Biochemist: The target is a putative DNA-binding protein, or one domain of it: MKHPLDNKTVDWCEEEFKSHIAIFERFAKVIQVVRTTPVATTREVQKKALPDLSRRSVQRYIKELIDAGYLKRHEKKDPMGTRLYPTEKVNELLGGAA

The starting antibody Fv is: VH: EVKLLESGPGLVQPSQTLSLTCTVSGFSLTDYGVSWVRQPPGKGLEWIAAIYYDGDKDYNSALKSRLSINRDTSKSQVFLKMNSLQTEDTAIYFCTRERGMYGLDYWGPGTMVTVSS VL: DIQMTQSPPSLSASLGDKVTITCQASQDISIELAWYQQKPGKAPRQLIRYVTFLSLGTPSRFSGSGSGRDFSFSISNVASEDIASYYCLQTQVPYTFGAGTKLEIK

Co-folded model of the target and the binder:
Amino acid sequence: MKHPLDNKTVDWCEEEFKSHIAIFERFAKVIQVVRTTPVATTREVQKKALPDLSRRSVQRYIKELIDAGYLKRHEKKDPMGTRLYPTEKVNELLGGAA
Amino acid sequence: EVKLLESGPGLVQPSQTLSLTCTVSGFSLTDYGVSWVRQPPGKGLEWIAAIYYDGDKDYNSALKSRLSINRDTSKSQVFLKMNSLQTEDTAIYFCTRERGMYGLDYWGPGTMVTVSS
Amino acid sequence: DIQMTQSPPSLSASLGDKVTITCQASQDISIELAWYQQKPGKAPRQLIRYVTFLSLGTPSRFSGSGSGRDFSFSISNVASEDIASYYCLQTQVPYTFGAGTKLEIK
Repeated sequence: MKHPLDNKTVDWCEEEFKSHIAIFERFAKVIQVVRTTPVATTREVQKKALPDLSRRSVQRYIKELIDAGYLKRHEKKDPMGTRLYPTEKVNELLGGAA
Repeated sequence: EVKLLESGPGLVQPSQTLSLTCTVSGFSLTDYGVSWVRQPPGKGLEWIAAIYYDGDKDYNSALKSRLSINRDTSKSQVFLKMNSLQTEDTAIYFCTRERGMYGLDYWGPGTMVTVSS
Repeated sequence: DIQMTQSPPSLSASLGDKVTITCQASQDISIELAWYQQKPGKAPRQLIRYVTFLSLGTPSRFSGSGSGRDFSFSISNVASEDIASYYCLQTQVPYTFGAGTKLEIK
């Protein structure tokens, strides 16, 4: 059965879904790099996960993951940059083996 | 309630330095940043500078040599300075909240700056 | 820096029309693009972020599409309150606005 507004509904859903998938993929790449990189800083995340984004754009994704409880910072101890760590929430989502 | 308000001199002469203040309320500058955007009369929007929640700064590349952005988080104020003013710098200057993945979500009403001899 | 080419610079529409505005980036910006509305004498207002996400209070007749370098913004069922200038903004730093599109009702 077709919805009365099929053309509008299909266009809206398809375009919005593409953006949701793109953002999900960026978060997934950040988590994977932090999980698998011994010293994961913003610079390493940019280089390995999101090389096409500016440093400030990468920091936006990192901040959202910290706020959502997936990552945490090792605050203010290293002039080379703050190290990032995965939290237990990442292990619960992806398992303990990397 | 989130608010931003620009204040500045109105009329300045060429070669002088512009000093603008953005006073914010309803959020902390340690949580969100502020950008400045200008608009010459009858023309489009131009982003010129930002100071972020963590204190990092970015500038429009063409204007960078003339710009300085700073903040006082305890007073909820962001300051923009622009050196060596020219008549082409005549514009409405807006401050706007930089909220990470939400972008530039709240704007002040703008303040007019006229550079004229 | 990333340049944004916005078209058209102006357009006229009748009430109820669908209008479309485009922006092209000088390089791939993926989905880092927002759309802003500015009514005469007012500050800009964010309508859309990340190409397609409606900001709070944006009517559903506004929509965005695209990715990479080519982006579109549409208003279906144009109303008199839509008389404004519209700007795309690429949101990688440093930010760059498109030149704007002035919408008038004929």

Where do they meet?

Structural biologist: Mainly on two helical stretches of the target, Glu15 to Phe27 and arginine-rich Arg55 to Glu64, plus the loop around Leu53. Antibody residues carry H: or L: for heavy or light and are numbered sequentially along each chain; target residues have no prefix. Every structure and binding effect here is computed, not measured.

Biochemist: After L:p.Val93Met, does the antibody bind more or less avidly?

Structural biologist: Apparently neither; predicted binding barely moves. This CDR-L3 position packs against Arg56 with either side chain, so we keep valine.

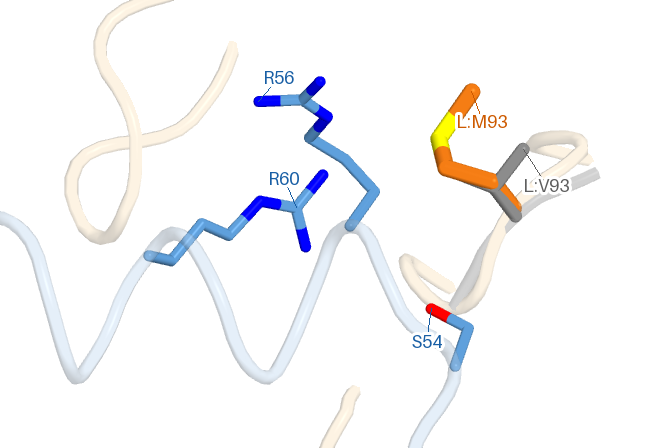
L:p.Val93Met beside Ser54, Arg56 and Arg60, with the old side chain gray, the new one orange and the target blue. Throughout, dashed lines are the polar contacts of just the one model drawn; the text follows the consensus of the predictions, so the two can differ.

Biochemist: Should I worry about L:p.Tyr50Ser?

Structural biologist: Yes, binding is predicted to worsen sharply. In CDR-L2, L:Tyr50 rests against Ile23 and hydrogen-bonds to Ser19 through its backbone. Serine yields no reliable pose, which suggests the ring matters.

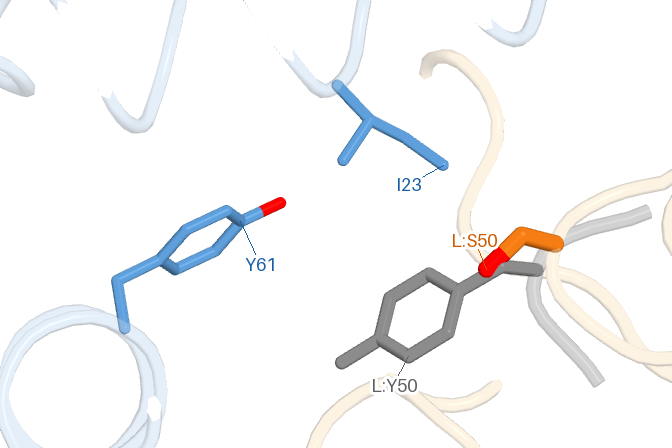
L:p.Tyr50Ser beside Ile23 and Tyr61.

Biochemist: Is H:p.Asp56Glu/H:p.Met101Leu/L:p.Val93Ser likely to gain or lose affinity?

Structural biologist: Likely to gain, and it becomes the working design. H:Glu56 keeps the salt bridges to Arg55 and Arg56. In CDR-H3, H:Leu101 nestles against Phe27, Arg60, Tyr61 and Glu64, as methionine does, while L:Ser93 only grazes Ser54 and Arg56. The less flexible leucine may help, but we cannot apportion credit.

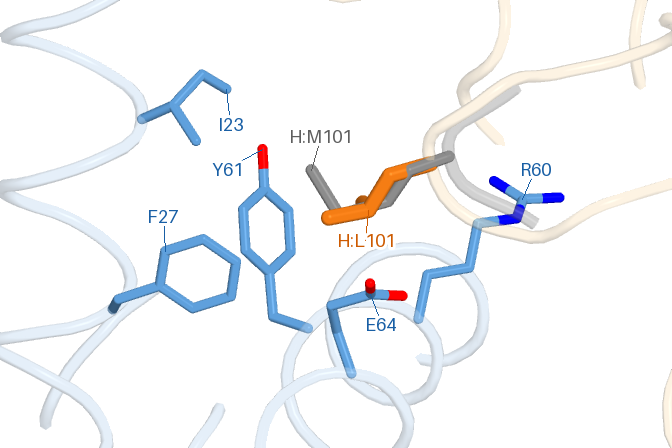
H:p.Met101Leu among Ile23, Phe27, Arg60, Tyr61 and Glu64.

Biochemist: Is the working design improved by H:p.Gly100Arg/L:p.Tyr50Gly/L:p.Leu54Phe?

Structural biologist: It appears not; predicted binding is far worse, with no dependable pose. Arginine puts bulk and positive charge where glycine brushes Arg60, and the L:Tyr50 ring goes too. Either could be responsible; L:Leu54 has no steady contact to lose.

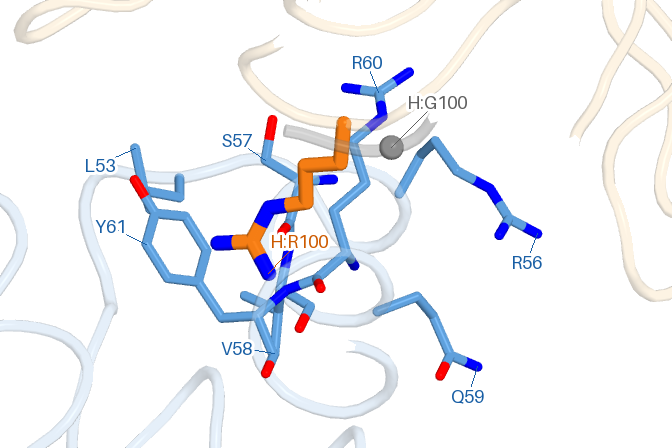
H:p.Gly100Arg, overlaid on the earlier pose, near Arg56, Ser57, Arg60 and Tyr61.

Biochemist: Would H:p.Glu56Asp/H:p.Gly100Ala/L:p.Thr91Phe compromise the hold on the target?

Structural biologist: Unlikely; the predicted hold stays about the same, so we leave these out. H:Asp56 bridges only to Arg56 here, H:Ala100 reaches Lys63, and L:Phe91 adds packing on Arg60 as L:Tyr95 loses it. Gains and losses may cancel.

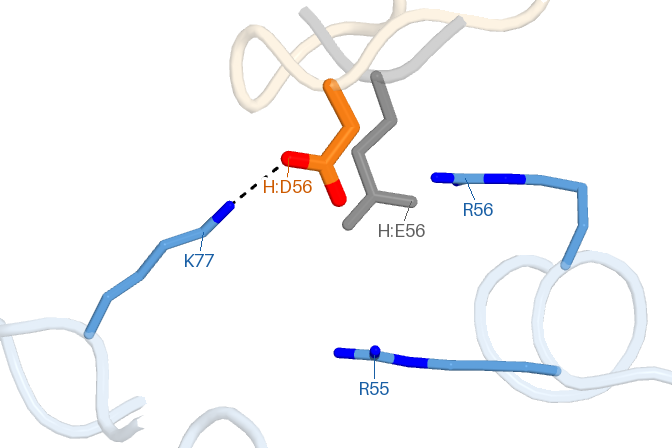
H:p.Glu56Asp beside Arg55 and Arg56.

Biochemist: Characterise the outcome of H:p.Tyr32Asp/L:p.Thr91Trp/L:p.Gln92His.

Structural biologist: Improved predicted binding, and all three carry forward. L:Trp91 retains the backbone hydrogen bond to Arg60. Like glutamine, L:His92 leans on Leu53, but it bonds to Ser54 and Ser57 through its backbone. Neither residue at H:32 makes steady contact. These modest shifts don't explain the gain.

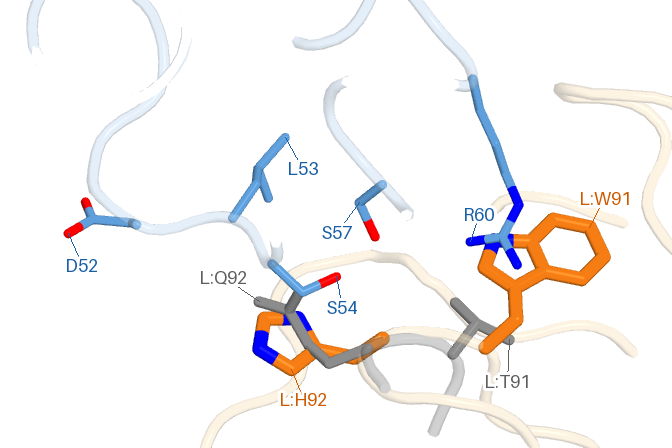
L:p.Thr91Trp/L:p.Gln92His near Leu53, Ser54, Ser57 and Arg60.

Biochemist: Does L:p.Leu54Arg make binding more or less avid?

Structural biologist: Neither, in the prediction. Arginine forms a salt bridge with Glu16 where leucine has no lasting contact, but an exposed ion pair may barely repay the cost of shedding water. Leucine stays.

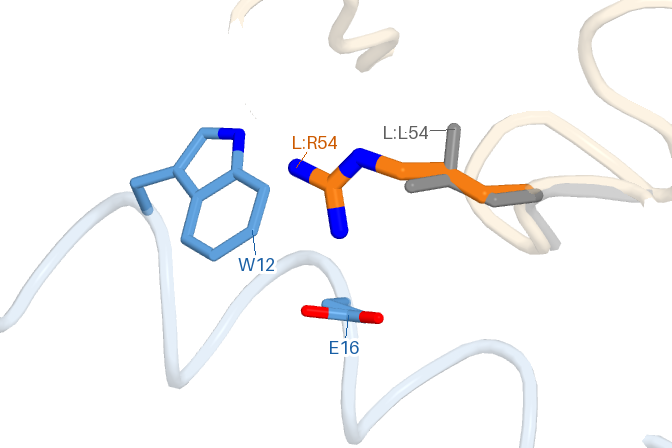
L:p.Leu54Arg near Trp12 and Glu16.

Biochemist: Should H:p.Glu98Arg/L:p.Ser93Gly/L:p.Tyr95Ile concern me?

Structural biologist: Yes, predicted binding falls steeply, and no convincing pose emerges. Arg60 loses both its salt bridge with H:Glu98 and its hydrogen bond with L:Tyr95, and would face a like charge. That seems a likelier cause than losing the faint touch of L:Ser93 on Ser54.

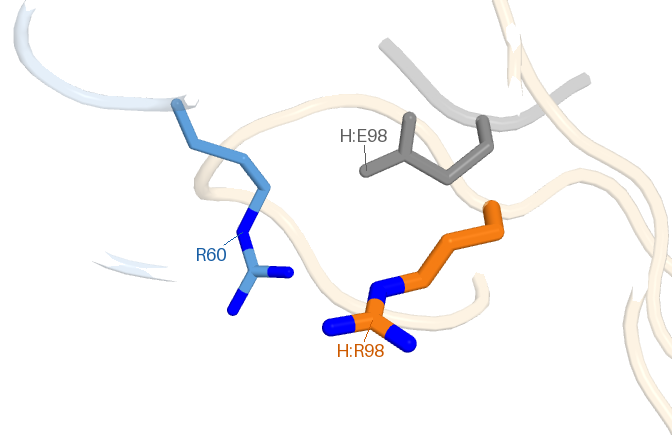
H:p.Glu98Arg beside Arg60.

Biochemist: Assess the affinity of L:p.Phe53Tyr.

Structural biologist: Predicted affinity holds about level. Phenylalanine lies against Ser19 and His20; tyrosine lies against His20 and Ile23 and hydrogen-bonds to His20. The added bond brings no evident benefit, and the working design stands.

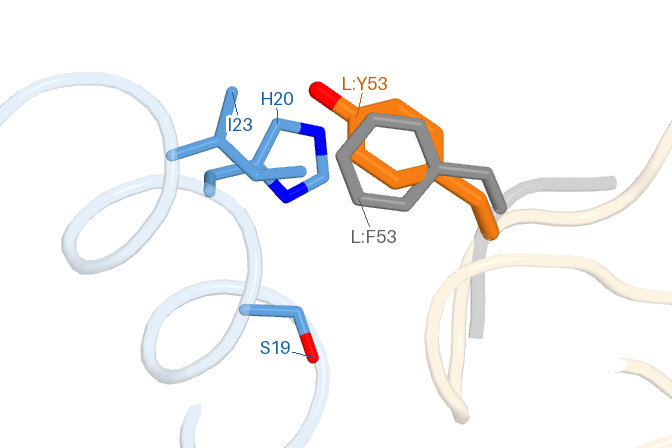
L:p.Phe53Tyr beside Ser19, His20 and Ile23.

Biochemist: Does H:p.Tyr52Glu/H:p.Gly100Asp/L:p.Phe53Lys improve it?

Structural biologist: Apparently not; modelled binding is much worse, and the pose is uncertain. Acids near Arg56 and Arg60 sound complementary, but this step removes the H:Tyr52 ring from Arg56 and the L:Phe53 ring from Ser19 and His20. Charge may be a poor substitute for that packing.

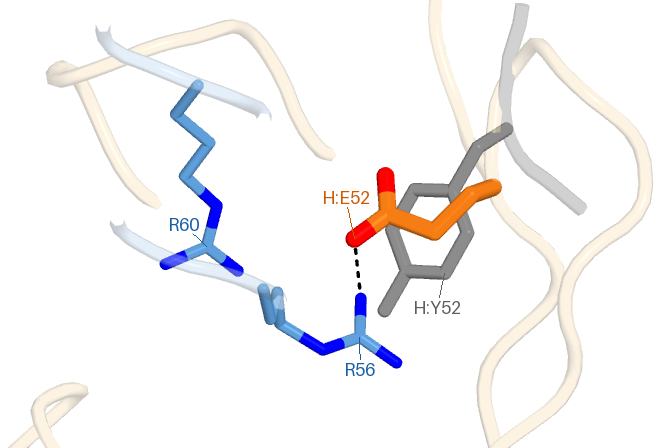
H:p.Tyr52Glu near Arg56 and Arg60.

Biochemist: Would L:p.Phe53Ile loosen the hold?

Structural biologist: Unlikely; the hold is predicted to tighten, and we keep this mutation. Isoleucine still covers Ser19 and His20 and adds Glu16, although L:Thr52 stops packing on Glu16 and L:Ile31 leaves Ile23. A compact, branched side chain seems to fit this helix face better than a ring.

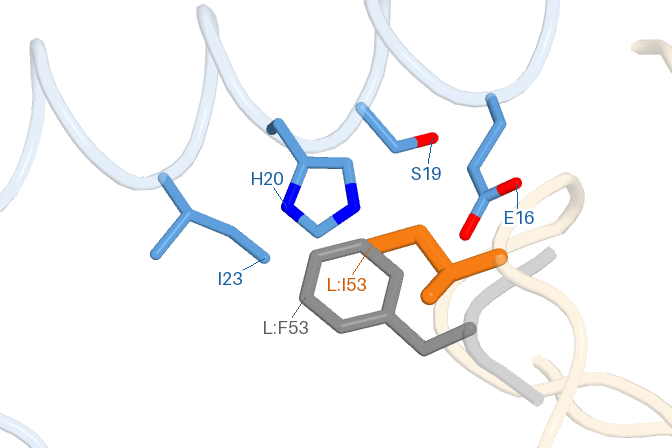
L:p.Phe53Ile beside Glu16, Ser19, His20 and Ile23.

Biochemist: How would you characterise H:p.Asp31Thr/H:p.Leu101Trp/L:p.Trp91Phe?

Structural biologist: Severely impaired binding, as modelled. H:Trp101 touches Ile23 and Glu64, giving up leucine's contacts with Phe27, Arg60 and Tyr61. H:Thr31 preserves the backbone bond to Lys63, and L:Phe91 engages Arg60 more closely, so I suspect tryptophan is too big for that hollow.

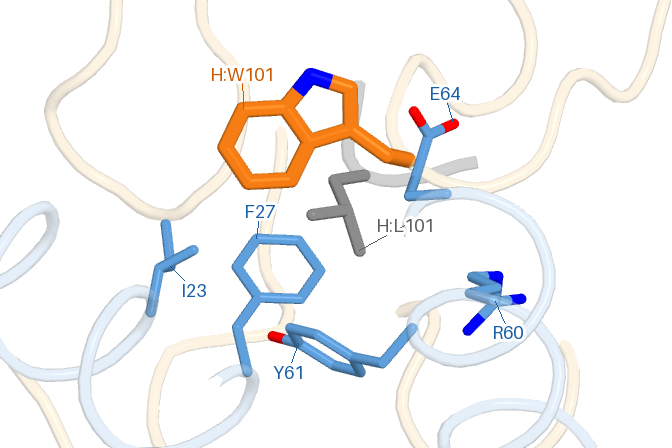
H:p.Leu101Trp among Ile23, Phe27, Arg60, Tyr61 and Glu64.

Biochemist: After H:p.Tyr52Phe/L:p.Thr52Pro/L:p.Ile53Gln, is binding more or less avid?

Structural biologist: Much less avid, the prediction says. H:Phe52 still lies against Arg56, but proline forfeits threonine's hydrogen bonds to Ser19 and the Glu15 backbone. L:Gln53 contacts only His20, and L:Tyr50 loses its bond to Ser19. A disturbed CDR-L2 is the plausible cause.

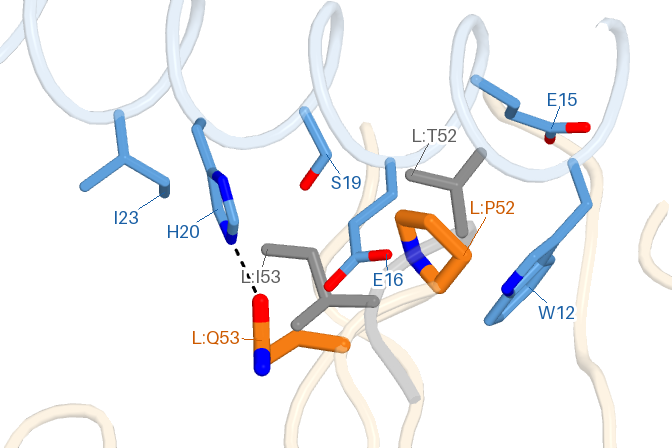
L:p.Thr52Pro/L:p.Ile53Gln beside Glu15, Glu16, Ser19 and His20.

Biochemist: Should I worry about H:p.Tyr52Ile/L:p.Tyr50Gly/L:p.Tyr95Glu?

Structural biologist: Yes, binding is predicted to weaken. L:Gly50 keeps the Ser19 bond but cannot pack on Ile23, and H:Ile52 contacts Gln59 instead of Arg56. L:Glu95 replaces a hydrogen bond to Arg60 with salt bridges to Arg56 and Arg60, yet H:Asp54 and H:Glu56 both let go of Arg56.

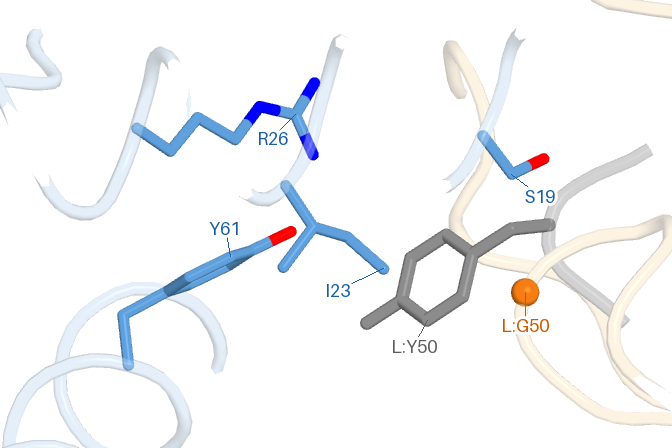
L:p.Tyr50Gly near Ser19, Ile23, Arg26 and Tyr61.

Biochemist: Will L:p.Ile31Pro gain or lose affinity?

Structural biologist: It is predicted to lose. Both residues touch Arg26, but with proline, Arg26 loses its hydrogen bond from L:Ser30 and its salt bridge from L:Glu32, which bonds to Ser57 instead. Proline probably reshapes CDR-L1 and misdirects these neighbours.

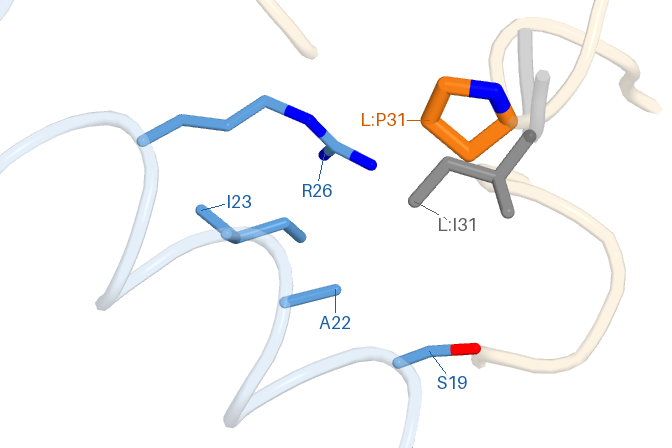
L:p.Ile31Pro near Ala22, Ile23 and Arg26.

Biochemist: Is the working design improved by H:p.Gly100Ala?

Structural biologist: It appears not; computed binding scarcely changes. Glycine skims Arg60 and Glu64, whereas alanine packs on Arg60, as L:Trp91 now does too. A methyl group seems tolerated without reward, so glycine remains.

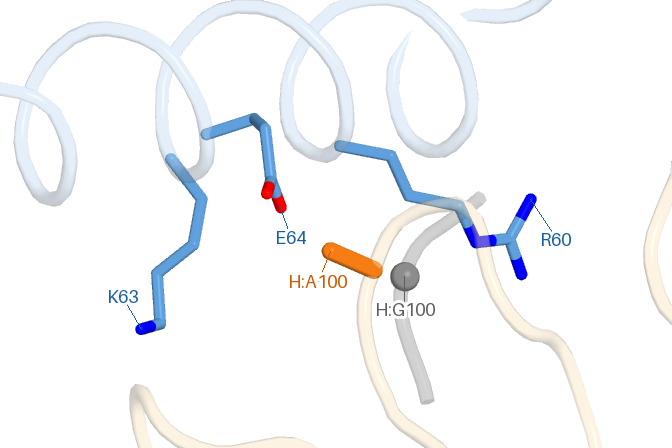
H:p.Gly100Ala near Arg60, Lys63 and Glu64.

Biochemist: Would H:p.Tyr52Gly/L:p.Leu54Arg/L:p.His92Asn compromise the hold?

Structural biologist: Yes, a weaker hold is predicted. L:Asn92 keeps Leu53 and hydrogen-bonds to Ser54 and Ser57, while L:Arg54 only skirts Trp12 and Glu16. H:Gly52 hardly reaches Arg56, and both CDR-H2 salt bridges to that arginine again vanish. The ring may help position it for them.

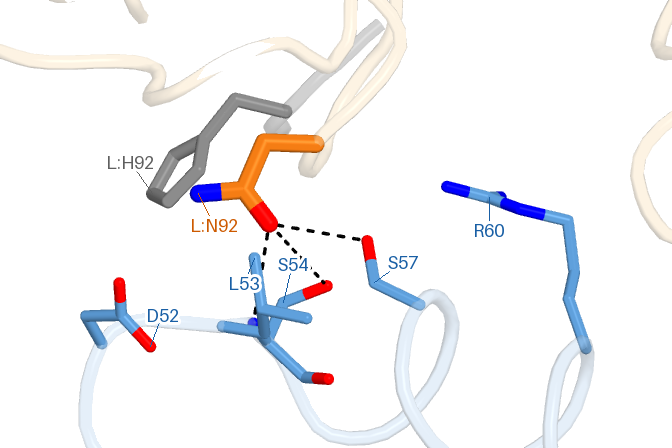
L:p.His92Asn near Leu53, Ser54 and Ser57.

Biochemist: Which design comes out best overall?

Structural biologist: The one carrying H:p.Tyr32Asp/H:p.Asp56Glu/H:p.Met101Leu and L:p.Phe53Ile/L:p.Thr91Trp/L:p.Gln92His/L:p.Val93Ser. It is predicted to bind far better than the start, with a confidently modelled interface: VH: EVKLLESGPGLVQPSQTLSLTCTVSGFSLTDDGVSWVRQPPGKGLEWIAAIYYDGEKDYNSALKSRLSINRDTSKSQVFLKMNSLQTEDTAIYFCTRERGLYGLDYWGPGTMVTVSS VL: DIQMTQSPPSLSASLGDKVTITCQASQDISIELAWYQQKPGKAPRQLIRYVTILSLGTPSRFSGSGSGRDFSFSISNVASEDIASYYCLQWHSPYTFGAGTKLEIK

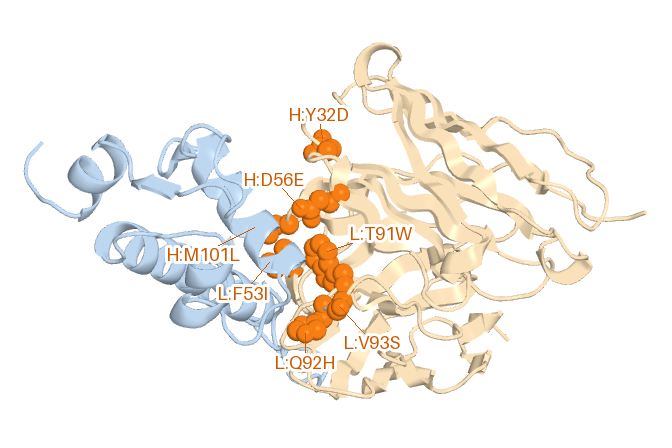
The final complex, target pale blue and antibody pale orange, with side chains that differ from the start as orange spheres.

Biochemist: So what does this target want from a binder?

Structural biologist: The predictions favor well-placed acids around its arginines: H:Asp54 and H:Glu56 at Arg55 and Arg56, H:Glu98 with the L:Tyr95 hydroxyl at Arg60, and L:Glu32 with L:Ser30 at Arg26. They also favor close packing: a ring at H:52 against Arg56, L:Tyr50 on Ile23, branched L:Ile53 along Glu16, Ser19 and His20, and a medium-sized hydrophobe at H:101 by Phe27 and Tyr61. L:Thr52 supplies hydrogen bonds, and L:His92 covers Leu53.

The clearest things to avoid are a small residue at L:50 and proline at L:31. Judging only from combined mutations, I would also avoid proline at L:52, tryptophan at H:101, positive charge facing Arg60 and anything large or charged at H:100. An extra salt bridge or hydrogen bond does not by itself ensure better predicted binding.